The target is a gamma-glutamylcyclotransferase family protein from Acidobacteriota; the sequence shown may be one domain of it.

Target sequence: MNKHLVFLYGTLRRGGARAMSMRFPNSKFIADAKVSGSLYDLGAYPGLLLSELNSLVIGEVYEVDDEILNKLDDMEASSDYWRKQVEISLDTHRRTCWVYEPNPEFYSHRTLITSGDWIEYSKTKTDWPGDTWPDETQS

Starting binder, a 66-residue minibinder: NFVMEGMTEEEKAEYRRLKRLYKAHMRRLKRLKASPDASSEEVEAELKAVFKVNVLILELAGISPT

Computed backbone of the complex, before any changes:
């Protein structure tokens, strides 16, 4: 059974509606962390764009086994998010972590979350796509 | 597929329909972005359609990305 580190920056964070501990009680929270990149408001959830620029994205590192990682892959792929490797500084050591980035086509004309913090940002957002369900009649 | 576990056959059919709709909207979005005549409003409207479909998928499956 292999162990993996996963960096999560959005709805799966503690305090979010879909926190990791609720869906995957056997996952282990390791630490708060940050990655270099930009965080975008995609409506119901954020998107991360990794970069070496000066912006930081706030998240959490979890330890998961192969079974949970496979389930995360399925969940993330349902919204067109795909796994990438990133190096994260933890306790003065660099660790290889998995992170999920959305389809790059999603970033056109999206709001940048300048704080890099989805949990705090989402507490005050009131706009699109809000709480309403999309109209299914679009073709 | 972990996402479809626990779905009824009706829910699975709806999931597959929504995934097809997602792909259609994504093709349209890519075409608009490649067009020199497309406005930012047109691109944003199509991107909203993509996200609307994704929200339906997530609510059907009871999931959310990262």

Nothing here was measured in a lab: the structures are computed models, and each effect on binding is called from how a structure prediction model scores the interface.

## Design 1: E44D

The starting design serves as the current lead. Its Glu44 sits on the binder's second helix, where it only grazes the target's Arg110. The swap to Asp keeps the negative charge but shortens the side chain by one carbon.

Annotation for E44D: affinity-reducing, as a prediction. The lead stays as it was. Asp44 does form a salt bridge with the target's Arg110, so the local picture looks improved. Elsewhere, though, the binder's C-terminal loop loses ground: Ser64 and Pro65 both give up hydrogen bonds to the target's Thr11. Those losses may outweigh the new ion pair, though the model doesn't show how the two ends are linked.

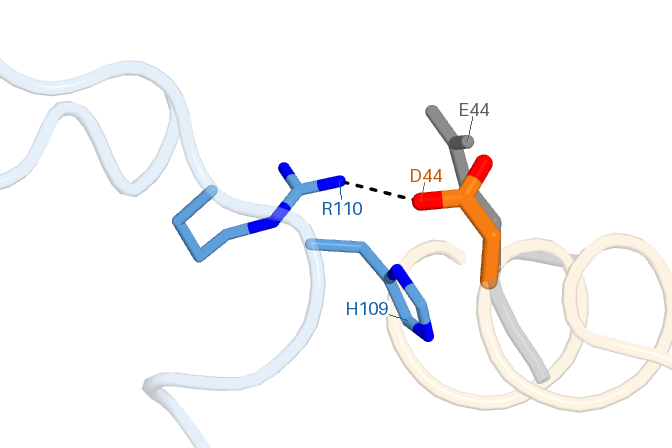
Close-up of E44D, with the old side chain in gray, the new one in orange and the target's His109 and Arg110 in blue. Only one of the repeated predictions is pictured each time, with dashes for its possible hydrogen bonds; the description keeps to bonds found in a majority of the models.

## Design 2: N54R

Asn54 is also on the binder's second helix, and in the current lead it hydrogen-bonds to the target's Tyr45. The swap to Arg brings in a much longer side chain with a positive charge.

Computed for N54R: much weaker binding to the target. The lead is unchanged. The model doesn't settle on a trustworthy arrangement for this variant, so there are no new contacts to interpret. A likely reason is that a long, charged side chain fits poorly where a small, neutral, polar one sat.

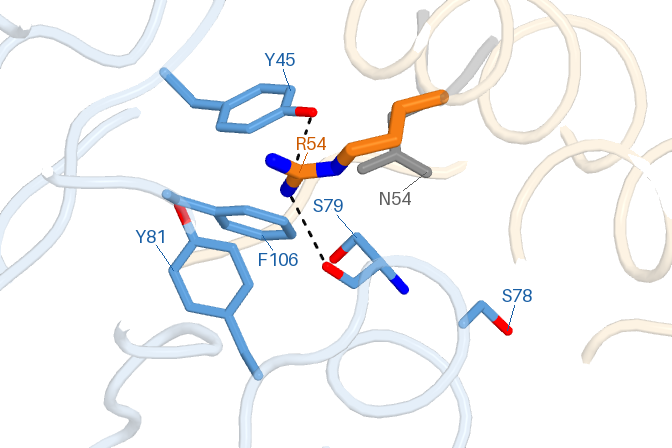
Close-up of N54R, with the target's Tyr45, Ser78, Ser79, Tyr81 and Phe106.

## Design 3: V50L

Val50 faces the target from the binder's second helix and rests against the target's Phe106. Leu is just as greasy and one carbon larger.

Regarding the target, the V50L variant is predicted to be a worse binder than the current lead, which carries on unchanged. Leu50 makes only marginal contact with Phe106. The binder's Asn54 picks up contacts with the target's Ser79, but Gly62 and Ser64 in the C-terminal loop lose hydrogen bonds to the target's Arg23 and Thr11. Since both side chains are nonpolar, shape probably matters more here than greasiness.

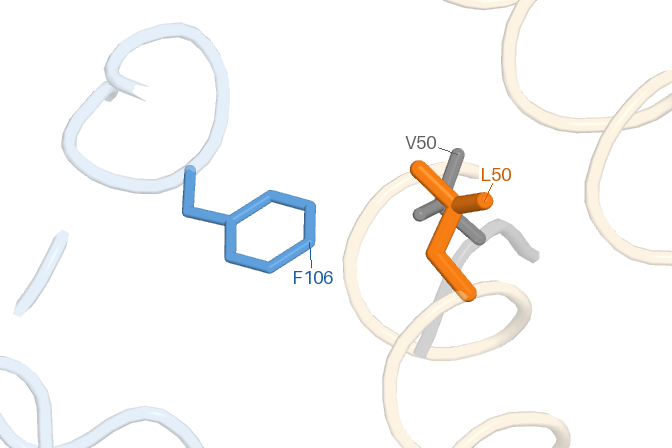
Close-up of V50L, with the target's Phe106.

## Design 4: L56F

Leu56, further along the binder's second helix, packs against the target's Trp133. The swap to Phe replaces a branched aliphatic side chain with a flat aromatic ring.

It seems that the L56F variant binds the target less strongly than the current lead, again as a prediction, so the lead stays. Phe56 still packs against Trp133, and no other contact is seen to change. The contacts therefore don't explain the drop.

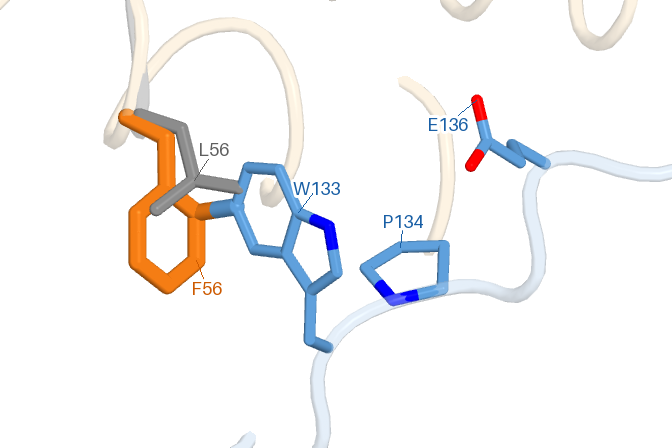
Close-up of L56F, with the target's Trp133, Pro134 and Glu136.

## Design 5: E44L

This swap returns to binder position 44, where the lead still has Glu beside the target's Arg110. Leu is similar in size but carries no charge.

Following E44L, predicted binding to the target is strongly reduced, and the lead holds. The model offers no reliable pose, so any reason is tentative. Losing the negative charge next to a positively charged Arg is the plainest candidate, and it fits with E44D, which keeps the charge and falls less far.

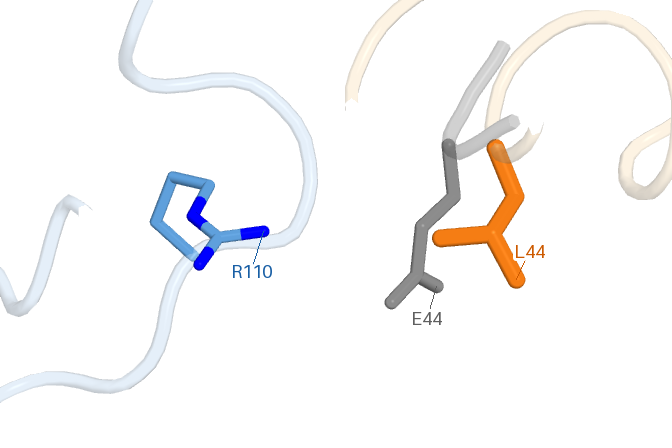
Close-up of E44L, with the variant laid onto the earlier design's pose and the target's Arg110 drawn.

## Design 6: L47Y

Leu47, on the binder's second helix, packs against the target's Phe106 and Arg110. Tyr is larger, aromatic and partly polar.

Annotation for L47Y: strongly affinity-reducing, by prediction. The lead is kept. No dependable arrangement emerges for Tyr47, so its contacts can't be read. The added bulk is a reasonable suspect, since Leu47 already sits directly against the target.

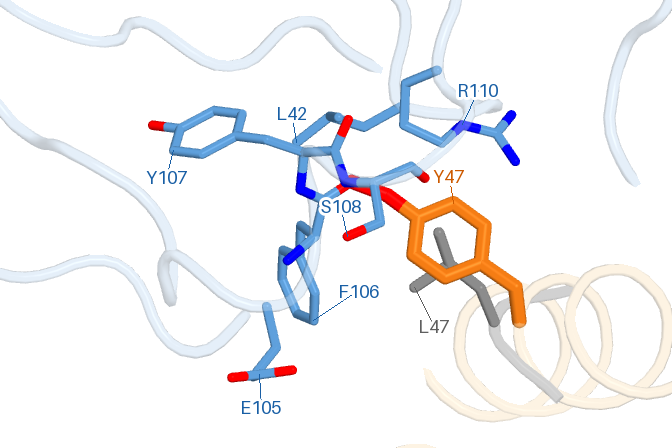
Close-up of L47Y, with the target's Leu42, Glu105, Phe106, Tyr107, Ser108 and Arg110.

## Design 7: K33Y

Lys33 lies near the end of the binder's first helix. In the lead it is busy: its side chain forms a salt bridge with the target's Glu105, hydrogen-bonds to that residue's backbone, and hydrogen-bonds to the target's Ser108. The swap to Tyr removes the positive charge.

Computed for K33Y: much weaker binding to the target. The lead stays in place. The model is unsure of the pose, so no replacement contacts can be named. Tyr can form hydrogen bonds, but it has no positive charge to pair with Glu105, which probably accounts for part of the loss.

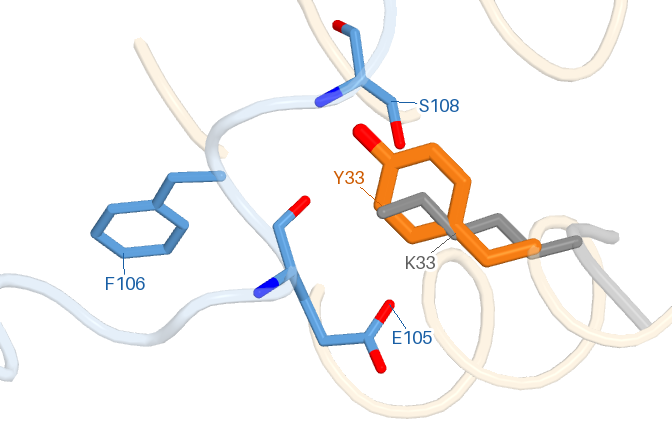
Close-up of K33Y, with the variant laid onto the earlier design's pose and the target's Glu105, Phe106 and Ser108 drawn.

## Design 8: F2Y

Phe2 is in the loop at the binder's N-terminus. Its ring packs among the target's Phe24, Lys71, Asp74 and Met75, and its backbone hydrogen-bonds to Asp74. Tyr keeps the ring and adds a hydroxyl group.

Regarding the target, the F2Y variant is predicted to be a better binder than the current lead, and it becomes the new lead. Tyr2 keeps every contact Phe2 had and gains a hydrogen bond to the target's Arg23. The likely reason is simple: the ring still packs, while the hydroxyl gives a nearby polar residue a partner.

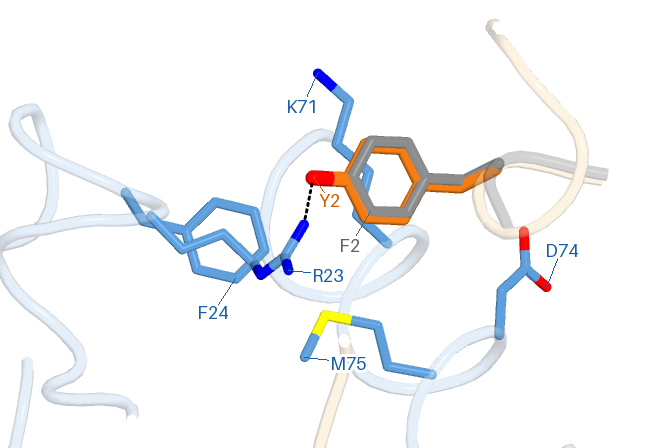
Close-up of F2Y, with the target's Arg23, Phe24, Lys71, Asp74 and Met75.

## Design 9: V55A

From here the lead carries Tyr2. Its Val55, on the binder's second helix, packs against the target's Trp133. Ala trims the side chain to a single methyl group.

It seems that the V55A variant binds the target about as strongly as the current lead, by the same kind of prediction. The swap isn't carried forward. Ala55 now rests on the target's Trp128 instead of Trp133. Around it, the binder's Thr66 gains a backbone hydrogen bond with the target's Tyr9, while Glu44 loses its salt bridge with Arg110. These gains and losses may roughly cancel, which would suggest that Val55 contributes little that Ala can't replace.

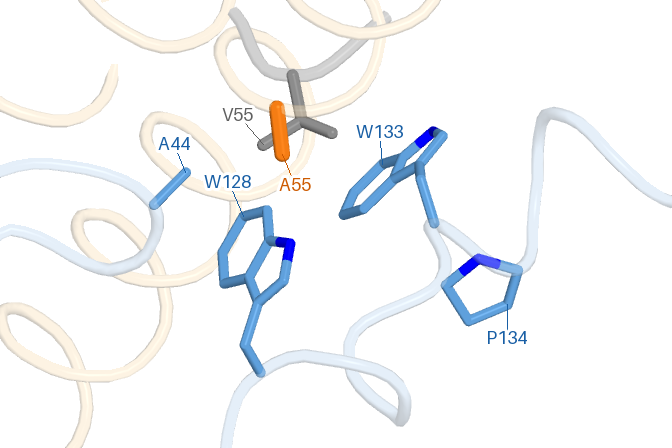
Close-up of V55A, with the target's Ala44, Trp128, Trp133 and Pro134.

## Design 10: V53L

Val53 is on the binder's second helix, at the fringe of the interface, where it has only slight contact with the target's Trp133. The swap to Leu adds one carbon.

Following V53L, predicted binding to the target is strongly reduced, and the lead stays. Leu53 has no lasting contact with the target at all. Contacts also disappear far from the swap: Tyr2 loses its hydrogen bond to the target's Arg23, Val3 no longer packs on Met75, and Glu44 loses its salt bridge with Arg110. Why so small a change at the edge should cost so much isn't clear from the contacts.

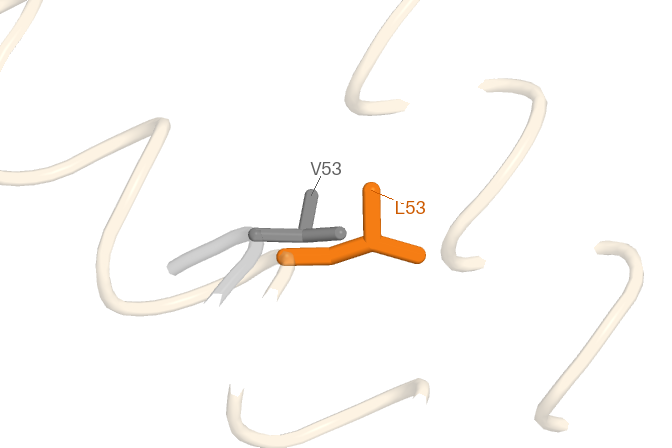
Close-up of V53L, where no target residue is close enough to be drawn.

## Design 11: T66V

Thr66 is the binder's last residue. In the lead it packs against the target's Tyr9 and Tyr81, while its backbone hydrogen-bonds to Gly10, Thr11 and Glu76. Val has nearly the same shape as Thr, with a methyl group in place of the hydroxyl.

Annotation for T66V: strongly affinity-enhancing, as predicted. It becomes the new lead, now carrying both Tyr2 and Val66. Val66 packs on the target's Tyr9, Tyr81 and also Pro46, and its backbone bonds run to Tyr9, Gly10 and Glu76. A fully nonpolar side chain probably suits this largely greasy setting better than one with a hydroxyl.

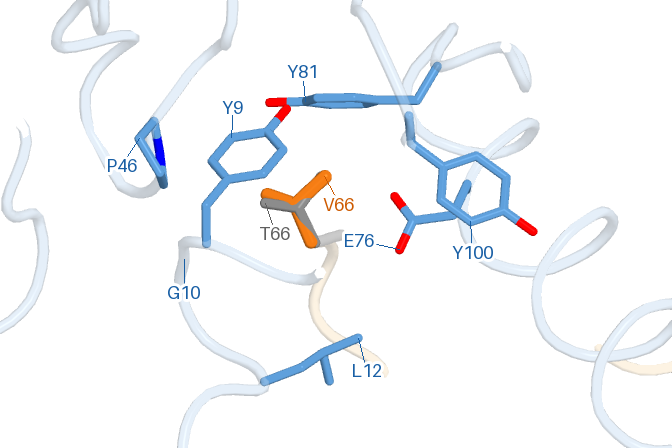
Close-up of T66V, with the target's Tyr9, Gly10, Leu12, Pro46, Glu76, Tyr81 and Tyr100.

## Design 12: L21F

Leu21 is on the binder's first helix and packs against the target's Gln138, near the target's C-terminal end. Phe is bulkier and aromatic.

Computed for L21F: weaker binding to the target. The lead is unchanged. Phe21 leaves Gln138 and only skims Trp133. The binder's Lys48, on the other helix, also stops packing on the target's Trp133 and Pro134. The larger ring may disturb this neighborhood without gaining a firm contact of its own.

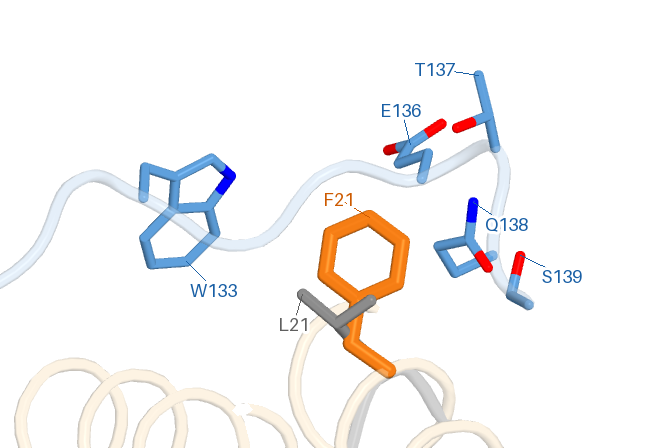
Close-up of L21F, with the target's Trp133, Glu136, Thr137, Gln138 and Ser139.

## Design 13: F51I

Phe51 is central to the second helix's contact with the target, packing on Leu42, Phe106, Arg110 and Trp133. Ile is nonpolar too, but smaller and without a ring.

Regarding the target, the F51I variant is predicted to be a worse binder than the current lead, which remains. Ile51 keeps only the contact with Leu42. In addition, the binder's Tyr15 loses its hydrogen bond to the target's Ser78. The likely reason is that Ile is too small to cover the surface the aromatic ring reaches.

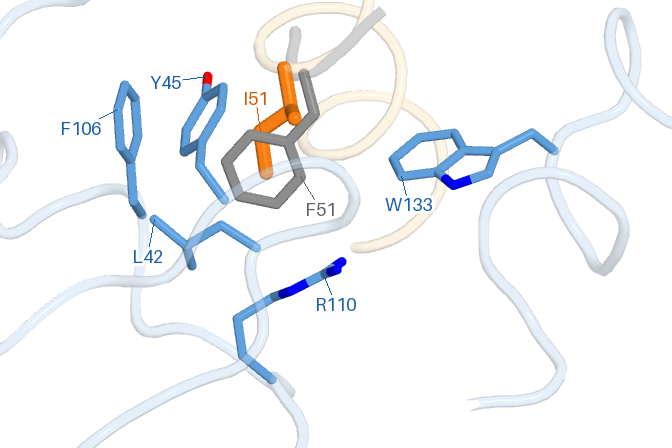
Close-up of F51I, with the target's Leu42, Tyr45, Phe106, Arg110 and Trp133.

## Design 14: K48Y

Lys48, on the binder's second helix, has a mixed role in the lead. It forms a salt bridge with the target's Asp127 and packs on Trp133 and Pro134, but it also sits close to Arg110, another positive charge. Tyr removes both the attraction and the repulsion.

It seems that the K48Y variant binds the target less strongly than the current lead, according to the prediction, so the lead stays. Tyr48 packs on the target's Trp128, Pro129 and Trp133, a respectable set of contacts. But the salt bridge with Asp127 is gone, and the binder's neighboring Lys52 loses its own with Glu136. Lost charge pairing probably outweighs the extra aromatic packing.

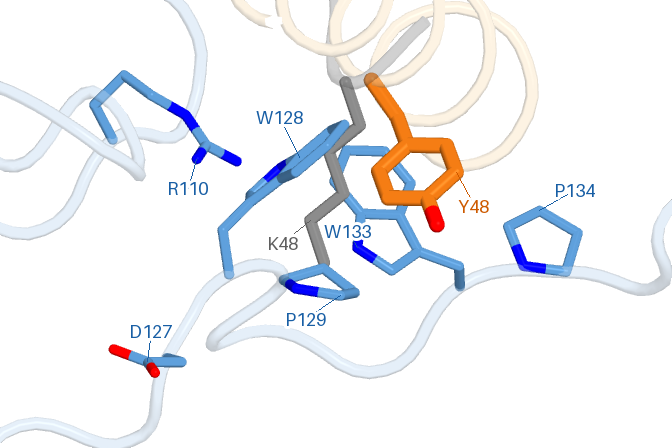
Close-up of K48Y, with the target's Arg110, Asp127, Trp128, Pro129, Trp133 and Pro134.

## Design 15: S64Y

Ser64 is in the binder's C-terminal loop, where it hydrogen-bonds to the target's Thr11 and packs on Arg18. Tyr keeps a hydroxyl but places it at the end of a large ring.

Following S64Y, predicted binding to the target is reduced, and the lead is retained. Tyr64 packs on both Thr11 and Arg18 and hydrogen-bonds to Arg18, but the hydrogen bond to Thr11 is lost. Locally this looks like a fair exchange, so the contacts don't fully explain the result; the ring's bulk may be awkward in this loop.

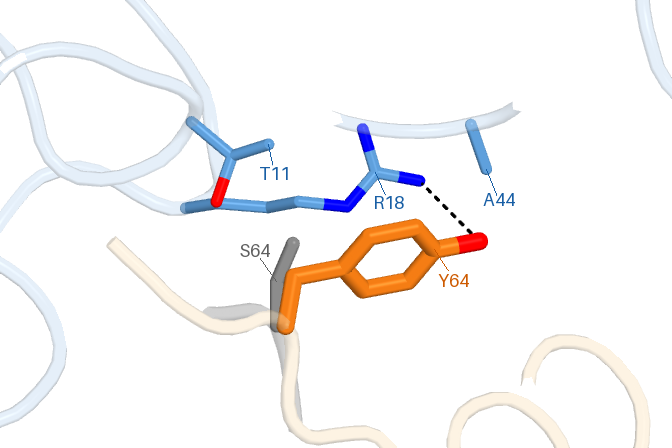
Close-up of S64Y, with the target's Thr11, Arg18 and Ala44.

## Design 16: K30R

Lys30, on the binder's first helix, packs against the target's Glu105. Arg keeps the positive charge on a differently shaped end group.

Annotation for K30R: affinity-neutral, as a prediction, and the swap isn't carried forward. Arg30 still packs on Glu105 and now forms a salt bridge with it, but the binder's Lys33 loses its salt bridge with the same residue. One ion pair seems to replace another, which would leave little net gain.

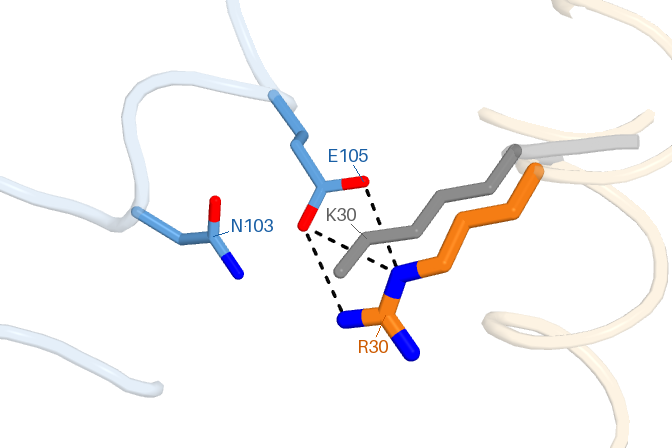
Close-up of K30R, with the target's Asn103 and Glu105.

## Design 17: L47I

This swap returns to binder position 47, where Leu packs on the target's Phe106, Ser108 and Arg110 in the current lead. Ile has the same number of carbons, branched closer to the backbone.

Computed for L47I: much weaker binding to the target. The lead keeps its Leu. Ile47 touches only Ser108, and the binder's Lys48 loses its packing on Trp133 and Pro134. Because size and greasiness are matched, the shape of Leu is probably what counts.

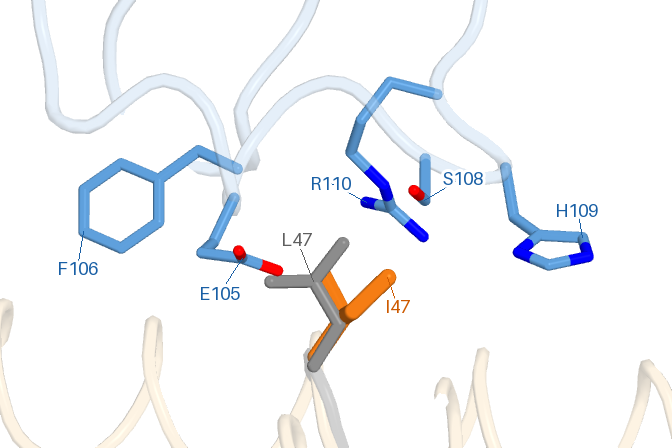
Close-up of L47I, with the target's Glu105, Phe106, Ser108, His109 and Arg110.

## The final design

The best design overall is the starting binder with F2Y + T66V, and it is predicted to bind far better than the start. Each swap was tried singly on the lead of its time, so each predicted gain belongs to its own swap.

Final binder sequence: NYVMEGMTEEEKAEYRRLKRLYKAHMRRLKRLKASPDASSEEVEAELKAVFKVNVLILELAGISPV

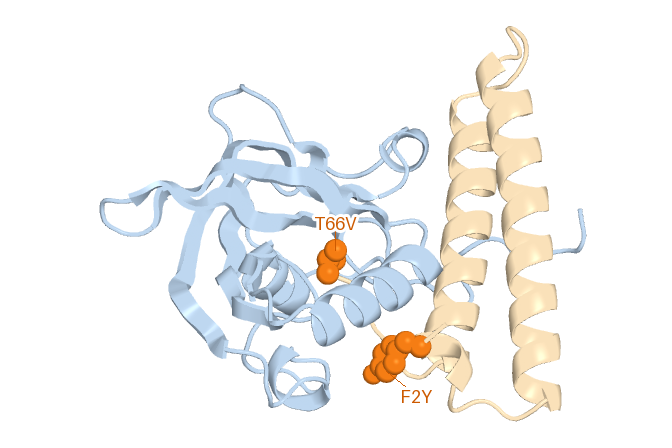
The whole final complex, with the target in pale blue, the binder in pale orange and the side chains that differ from the start as orange spheres.

## What this target wants from a binder

The predictions favor a binder that holds the target at both of its ends and along two helices. At the N-terminal loop, position 2 wants an aromatic ring that can also hydrogen-bond: Tyr packs beside the target's Phe24 and Met75 and reaches Arg23. At the C-terminus, position 66 favors a small, branched, nonpolar side chain against Tyr9, Pro46 and Tyr81, while the backbone keeps its hydrogen bonds.

On the second helix, position 47 wants Leu, since both a larger aromatic and an isomer of equal size are predicted to do much worse. Position 51 favors Phe over the smaller Ile, and position 50 favors Val over Leu. Charge matters around these greasy contacts. Glu44 suits the target's Arg110 better than Asp or Leu, Lys48 pairs with Asp127, and Lys33 on the first helix pairs with Glu105.

Some positions are more forgiving: Val55 to Ala and Lys30 to Arg are both predicted to change little. What to avoid is extra bulk or charge where the fit already looks close, as with Arg at position 54, Phe at 21 or Tyr at 64. Leu at 53 and Phe at 56 are also disfavored, for reasons the contacts leave open. Finally, a new contact is no guarantee of a gain: E44D gains a salt bridge and is still predicted to bind less well.